The target is a GIY-YIG domain-containing protein from Pseudomonadota, possibly a single domain of it: MKQPCVYILASNRNGTLYIGVTADLRARIWQHRTATDKGFTQRYDVGQLVHFELHDSMENAILREKRLKKWRRAWKLDLIEKHNPDWNDLFDSLNA

The starting binder is a nanobody, numbered sequentially along its chain: EVQLVESGGGLVQPGGSLRLSCAASGFTFSSTYFSWVRQAPGKGLEWIGEILKNGGTNYNPSLKSLVTISRDNSKNTLYLQMNSLRAEDTATYYCTADLITYGIAILIKTYWGQGTTVTVSS

Computed backbone of the complex, before any changes:
């Protein structure tokens, strides 16, 4: 499914967070989990998909990502826990 | 049809104050999530802050001391109060509305006004 998405990865419950934006969420999360890159997510073992949201344009998704990166940690945790209180890895839910 | 119309922009001297308005129609105002965003000439979009349906606000930390967002549900109007304005606050200011559909996935549709221009200059 190719749709603009903003997502949050975590190392574990209440762990290290990574915020990203993509046009292909499934492919991007797979890349994060299997990538050979020395990016932030590999360096900090951040791979569990704990939040995602679909947007109507890449421009709106990019703005949302920039907003979230400026949020305090507590607000990011509230966003995750509003719809994923158990911090489940949501990657398998992308399989429809 | 969803409409957002900003007003209140103009020329203001450094140190001045200005209140922008955003008139909204075509959706249920009292249940909608709003933001203010600005774009300085030659720069990218900068988020200013947001206001929840219950009146709670979140601000860009770099702007928190300079801005206040409020809403008047009886007038379907969103406000941005700006104080102690500086030349770097010169920008086009936009209001946005996020209409959210909750389901298997969270879907967000964002509507934008046309913007109102603020120029801070002596």
């Amino acid at each position: 499914m190719k749709q603009p998405c903003v997502y949050i990865l975590a190392s574990n419950r209440n762990g290290t967070l990574y915020i990203g934006v993509t046009a292909d969420l499934r492919a991007r999360i797979w890349q994060h989990r299997t990538a050979t890159d020395k990016g932030f997510t590999q360096r900090y073992d951040v791979g569990q998909l704990v939040h995602f949201e679909l947007h109507d344009s890449m421009e709106n998704a990019i703005l949302r990502e920039k907003r979230l990166k400026k949020w305090r940690r507590a607000w990011k945790l509230d966003l995750i826990e509003k719809h994923n209180p158990d911090w489940n890895d949501l990657f398998d839910s992308l399989n429809a | 049809e969803v409409q957002l119309v900003e007003s209140g922009g103009g020329l203001v001297q450094p140190g001045g104050s200005l209140r922008l308005s955003c008139a909204a129609s075509g959706f249920t105002f009292s249940s909608t999530y709003f933001s203010w965003v600005r774009q300085a000439p030659g720069k990218g979009l900068e988020w200013i802050g947001e206001i929840l349906k219950n009146g709670g606000t979140n601000y860009n930390p770099s702007l928190k001391s300079l801005v206040t967002i409020s809403r008047d549900n009886s007038k379907n109007t969103l406000y941005l109060q700006m104080n102690s304005l500086r030349a770097e606050d010169t920008a086009t200011y936009y209001c946005t509305a996020d209409l959210i559909t909750y389901g298997i996935a969270i879907l967000i549709k964002t509507y934008w006004g046309q913007g109102t221009t603020v120029t801070v200059s002596s």

The binder's CDR3 loop runs alongside a target strand, making backbone hydrogen bonds to target Leu54 and Asp56. Nearby, binder Glu50 and Asp98 form salt bridges with target Arg67, while CDR2 rests against target Trp71 and Trp75. All structures and binding effects here are predictions from modelled interfaces, not measurements. Each candidate makes swaps in the best binder so far, called the template, and is compared with it.

The first candidate is Ile108→Phe/Thr110→Tyr. Ile108 lies against target Glu53 and His55, and Thr110 meets target Asp56 and Asn60. The pair is computed to be strongly unfavorable. No reliable binding arrangement emerges, perhaps because the rings crowd the paired backbones.

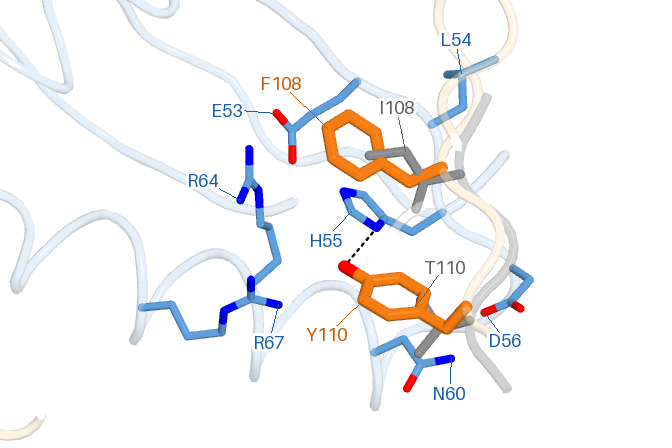
Ile108→Phe/Thr110→Tyr near target Glu53, His55 and Asn60, with old side chains gray, new ones orange and target residues blue. Throughout, dashed lines are the polar contacts of just the one model drawn; the text follows the consensus of the predictions, so the two can differ.

Tyr102→Ile/Ile108→Ser replaces a ring touching target His83 and shrinks the side chain on target Glu53 and His55. The computed effect is very unfavorable. The binder cannot be placed with confidence, and lost packing surface is a possible cause.

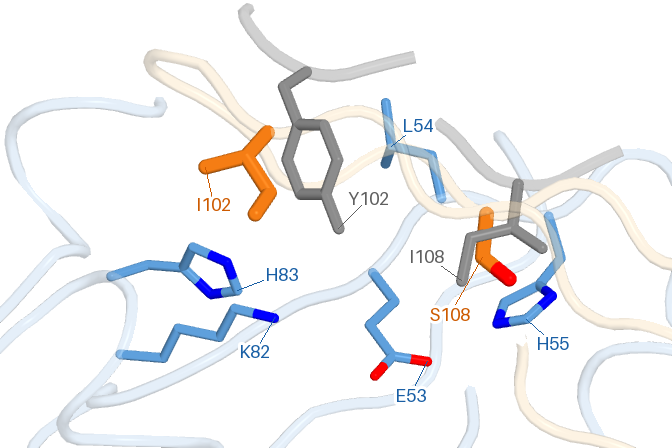
Tyr102→Ile/Ile108→Ser with target Glu53, His55 and His83.

Asp98→Glu lengthens an acid paired with target Arg67. This swap is computed to be favorable and enters the template. The salt bridge persists, and the extra methylene probably lets the carboxylate approach the arginine more comfortably.

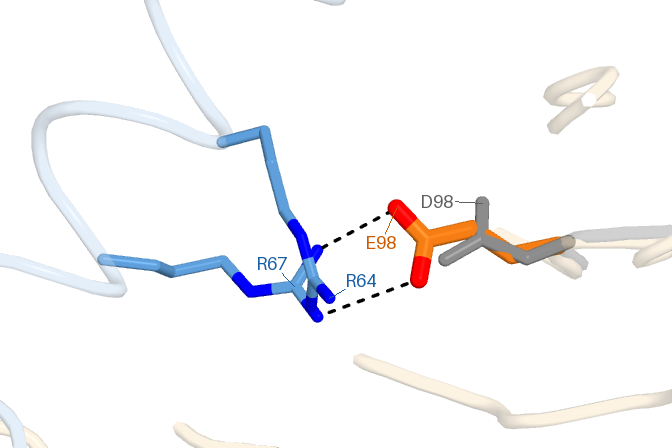
Asp98→Glu beside target Arg64 and Arg67.

In Glu50→Tyr/Ile106→Phe, the original glutamate bonds to target Arg67 and Trp71, while the isoleucine sits against target Glu53 and His83. The prediction is strongly unfavorable. With no dependable model of the complex, both lost charge and added bulk are suspects.

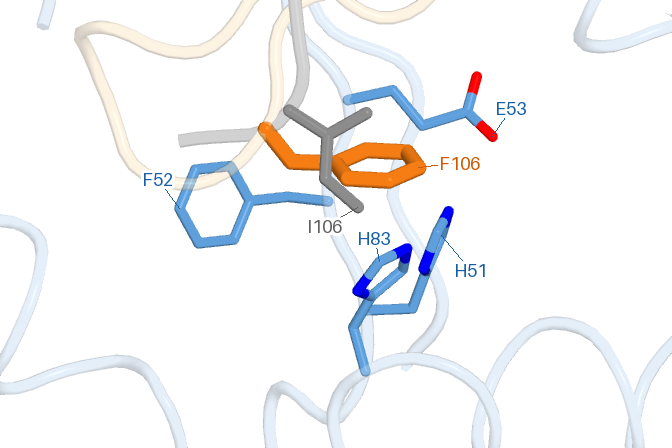
Ile106→Phe near target Glu53 and His83.

Glu98→Gly/Ala105→Leu removes a partner of target Arg67 and enlarges a residue on target Phe52 and Leu54. Together they are computed to be unfavorable. Leu105 keeps the same neighbors, but Gly98 makes no lasting contact, so the missing salt bridge is the likelier cost.

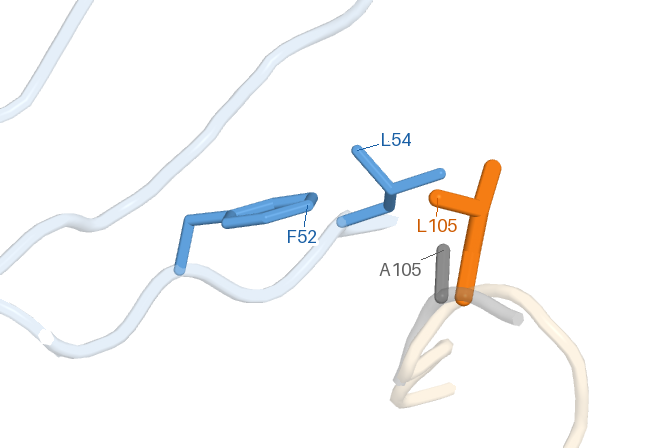
Ala105→Leu beside target Phe52 and Leu54.

Next comes Asn58→Leu/Tyr102→Ser. Asn58 touches target Trp75, and Tyr102 rests on target His83 while hydrogen bonding to Lys82. This candidate is computed to be highly unfavorable. Leu58 adds target Trp71, but Ser102 only grazes His83, and framework contacts with target Leu63 and Lys70 disappear. The losses seem to outweigh the added packing.

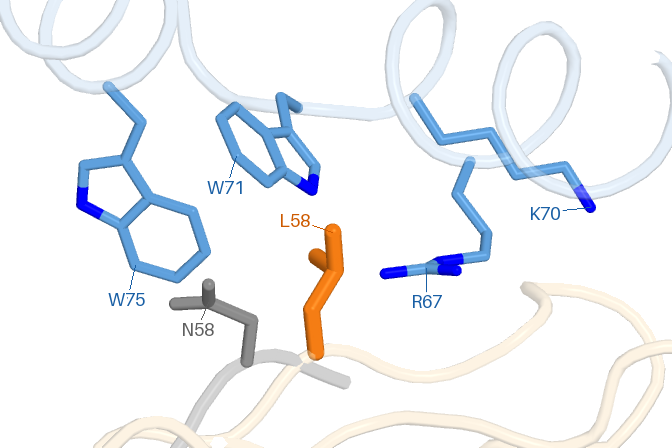
Asn58→Leu with target Trp71 and Trp75.

Leu107→Ile moves the branch point of a side chain touching target Leu54. The swap is computed to be neutral, and the template stands. Isoleucine keeps the contact, suggesting that exact shape matters little here.

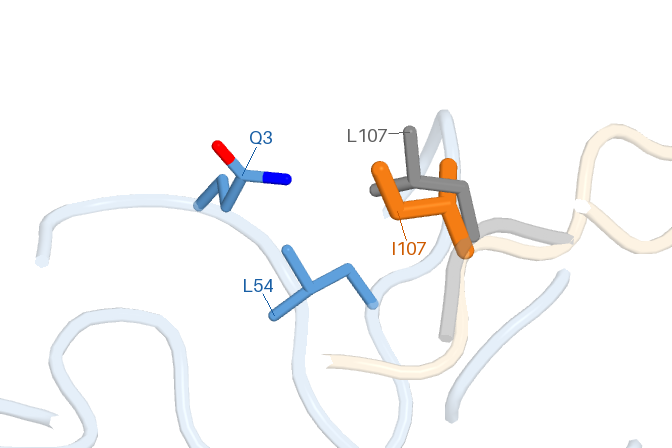
Leu107→Ile near target Gln3 and Leu54.

Asn58→Phe/Thr110→Leu puts hydrophobic groups where polar ones meet target Trp75 and Asn60, respectively. The computed result is strongly unfavorable. The binder's placement becomes uncertain, leaving no contacts to explain why.

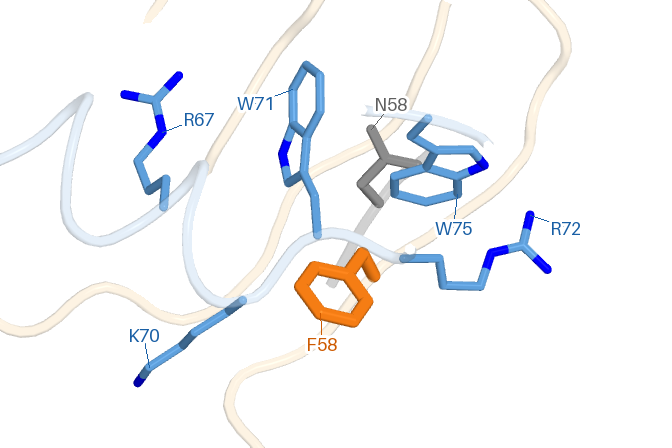
Asn58→Phe near target Trp71 and Trp75.

Tyr33→Asp/Gly56→Ala alters the periphery, where Tyr33 brushes target Lys82 and Gly56 has no consistent partner. The pair is computed to be favorable, and both swaps join the template. Ala56 now touches target Trp75, Asp33 makes no stable contact, and framework contacts with target Leu63 and Lys70 drop away. A methyl against the indole ring may help, though the contacts do not fully explain the gain.

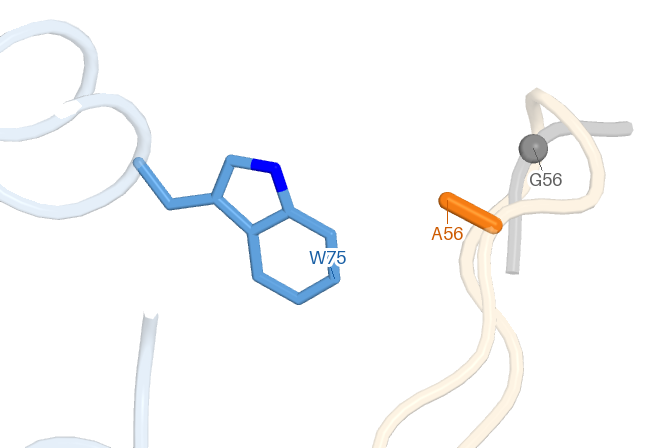
Gly56→Ala beside target Trp75.

Ile108→Trp/Thr110→Asp revisits the isoleucine on target Glu53 and His55 and the threonine on target Asp56 and Asn60. It is computed to be very unfavorable. No convincing complex results; tryptophan may be too large, and the new acid may repel Asp56.

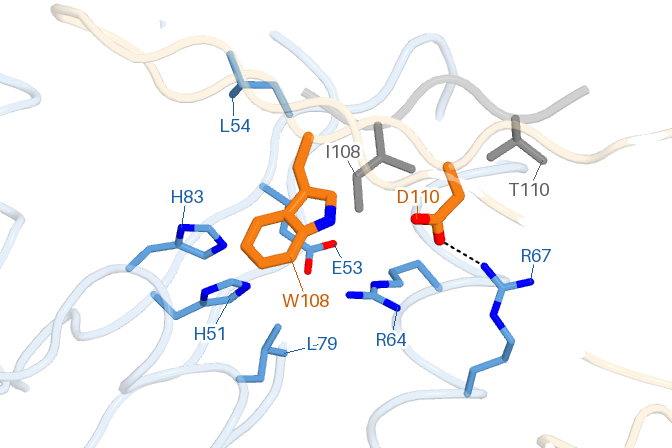
Ile108→Trp/Thr110→Asp with target Glu53, Leu54 and Arg64.

Glu50→Phe/Ile108→Leu replaces the acid bonded to target Arg67 and Trp71 and reshapes the contact with target Glu53 and His55. The prediction is sharply unfavorable. Phe50 touches the same partners without the salt bridge or hydrogen bond, and Leu108 additionally reaches target Arg64. Binder Leu52 gains target Trp71, but binder Leu45, Trp47 and Asn58 lose contacts. Packing is probably a poor substitute for the charge pair, although leucine may share the blame.

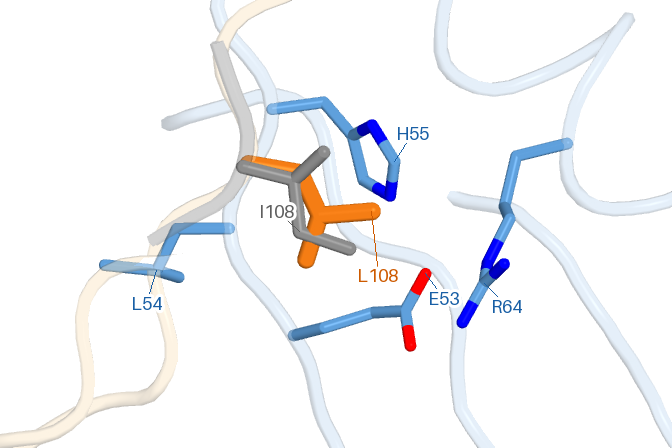
Ile108→Leu among target Glu53, His55 and Arg64.

With Ile108→Arg/Thr110→Ser, a charge replaces the hydrocarbon on target Glu53 and His55, and the residue on target Asp56 and Asn60 loses a methyl. This is computed to be strongly unfavorable. Ser110 retains its contacts, and Arg108 forms a salt bridge with Glu53 but lies close to target Arg64 and Arg67. Repulsion plausibly outweighs attraction, since a new charge must suit its whole neighborhood.

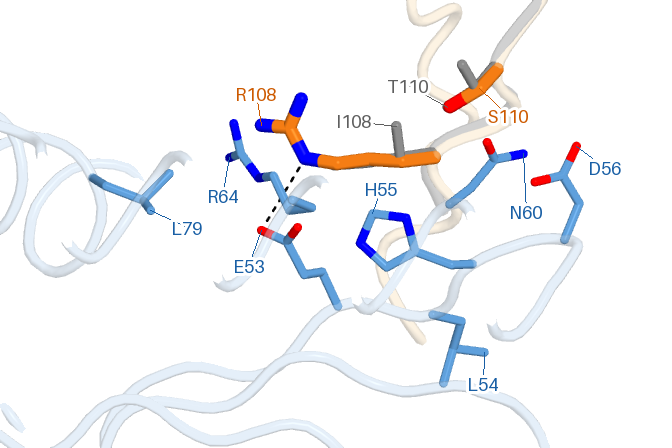
Ile108→Arg/Thr110→Ser with target Glu53, Asn60 and Arg64.

Leu52→Phe/Ala105→Arg enlarges residues touching target Trp75 and Leu54, respectively. The combination is computed to be favorable and becomes the template. Binder Phe52 spans target Trp71 and Trp75, while Ala56 loses its hold on the latter. Arg105 lies along target Met1, Phe52 and Leu54 and hydrogen bonds to the backbone of target Ser93. Both swaps broaden the interface, so either could account for the gain.

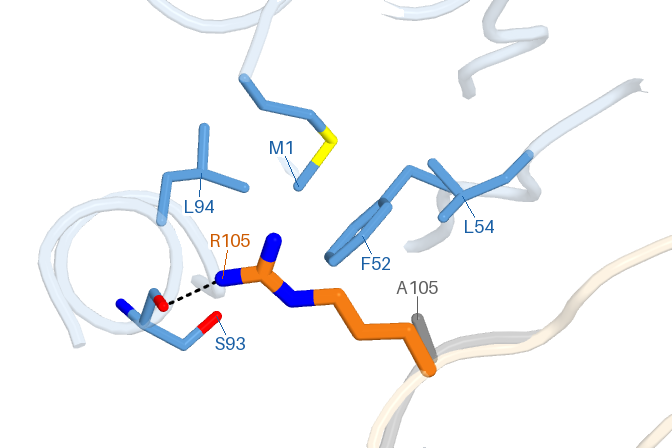
Ala105→Arg with target Met1, Phe52, Leu54 and Ser93.

Glu50→Ile/Ile106→Asn makes the partner of target Arg67 and Trp71 nonpolar, and that of target Glu53 and His83 polar. The computed outcome is very unfavorable. No trustworthy arrangement is found, possibly because a salt bridge and hydrophobic packing go together.

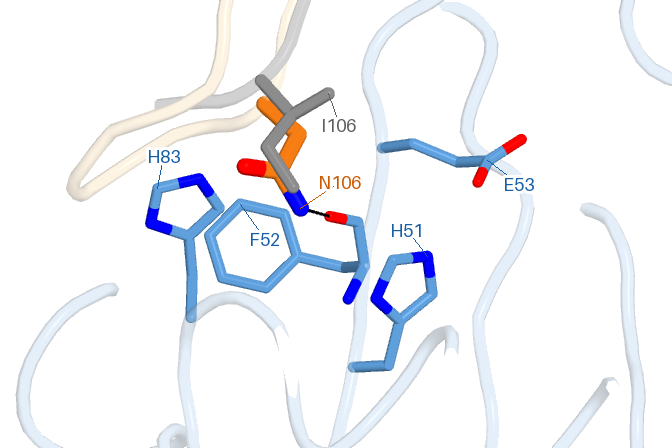
Ile106→Asn near target Glu53 and His83.

Asn58→Gln/Tyr102→Gln changes residues resting on target Trp75 and His83. The pair is computed to be unfavorable. Both contacts survive, Gln58 adds target Trp71, and others appear elsewhere. The contacts do not explain the decline, though glutamine may cover histidine less well than a ring does.

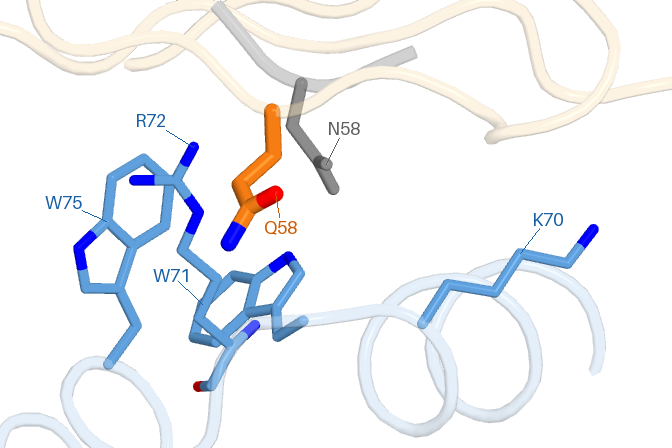
Asn58→Gln beside target Trp71 and Trp75.

In Ser35→Met/Leu107→His, the serine skims target Arg67 and the leucine touches target Leu54. Predicted binding is essentially unchanged, so neither swap is kept. Met35 settles against target Leu63 and Arg67, and His107 stays on Leu54; extra contact need not bring a benefit.

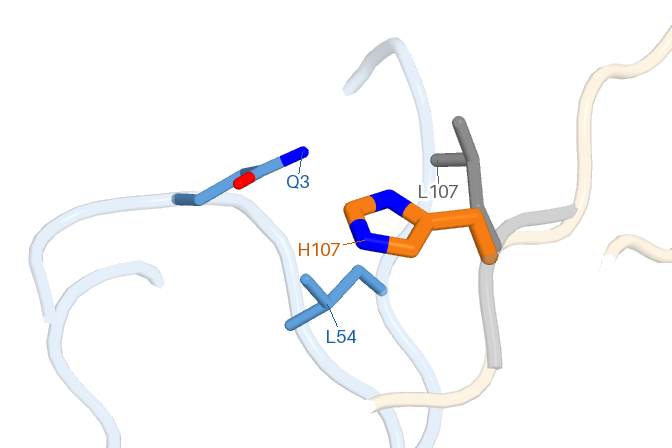
Leu107→His near target Gln3 and Leu54.

Arg105→Phe/Lys109→Asn replaces the arginine reaching target Met1, Phe52, Leu54 and Ser93, and a lysine that scarcely meets target Asp56. The candidate is computed to be neutral and is set aside. Phe105 retains only Phe52 and Leu54, while Asn109 hydrogen bonds to Asp56, so loss and gain may cancel.

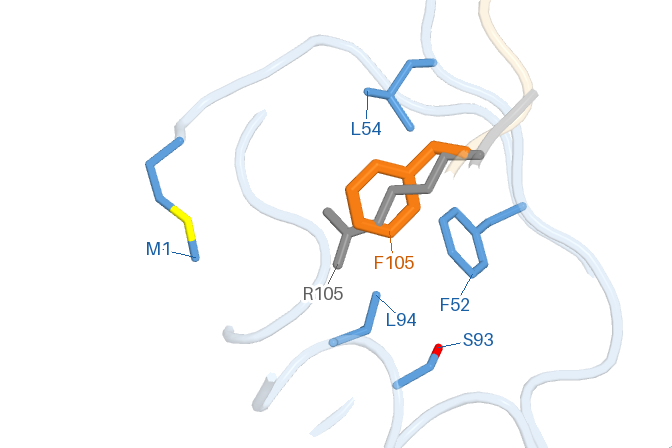
Arg105→Phe with target Met1, Phe52, Leu54 and Ser93.

Ile106→Phe, now alone, enlarges the residue against target Glu53 and His83. It is computed to be strongly unfavorable. The ring keeps those neighbors and the backbone bond to target Leu54 survives, but binder Arg105 loses target Met1 and Ser93. The added bulk may shift the loop.

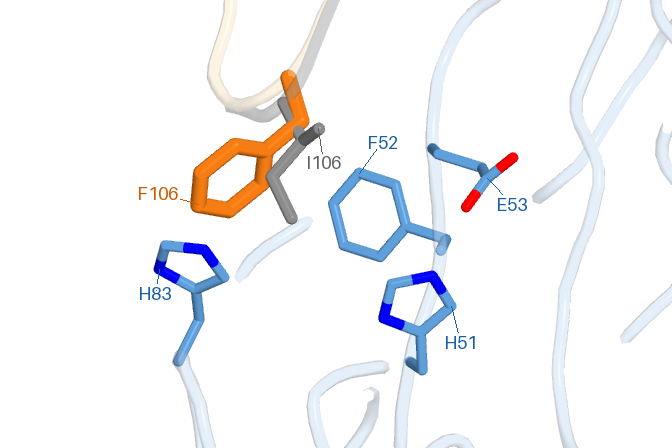
Ile106→Phe among target His51, Glu53 and His83.

Phe52→Leu/Arg105→Pro removes the binder's ring from target Trp71 and Trp75 and its long reach to target Met1 and Ser93. The computed effect is unfavorable. Leu52 has no persistent partner, although Ala56 regains Trp75, and Pro105 touches only target Phe52 and Leu54. Reduced coverage at both sites is the likely reason.

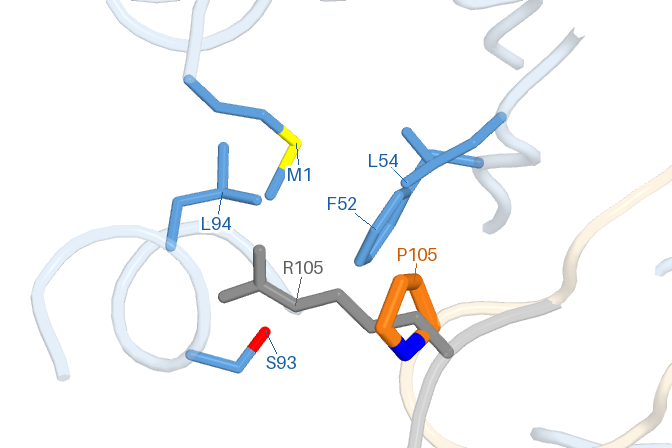
Arg105→Pro with target Met1, Phe52, Leu54 and Ser93.

The best design carries Tyr33→Asp/Leu52→Phe/Gly56→Ala/Asp98→Glu/Ala105→Arg and is computed to be far more favorable than the start, with a confidently modelled interface: EVQLVESGGGLVQPGGSLRLSCAASGFTFSSTDFSWVRQAPGKGLEWIGEIFKNGATNYNPSLKSLVTISRDNSKNTLYLQMNSLRAEDTATYYCTAELITYGIRILIKTYWGQGTTVTVSS

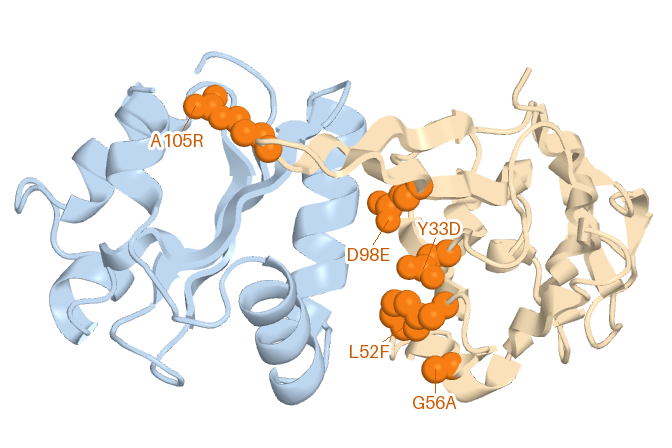
The final complex, with the target pale blue, the binder pale orange and side chains that differ from the start as orange spheres.

Against this target, the predictions favor a CDR3 that pairs its backbone with target Leu54 and Asp56, with isoleucine at binder positions 106 and 108 and threonine at 110. They also favor glutamates at 50 and 98 facing target Arg67, with Glu98 reaching Arg64 as well in the best design. Around this core, the preferred binder sets Phe52 against the target tryptophans, Asn58 on Trp75 and Tyr102 on His83. Position 105 appears to accept a large side chain such as arginine, and 107 tolerates variety.

The predictions argue against aromatic bulk at 106, removing either acid, and placing positive charge near target Arg64 and Arg67. Every candidate altering binder position 58, 102, 108 or 110 also fares worse, but those swaps all come in pairs, so their individual costs remain uncertain.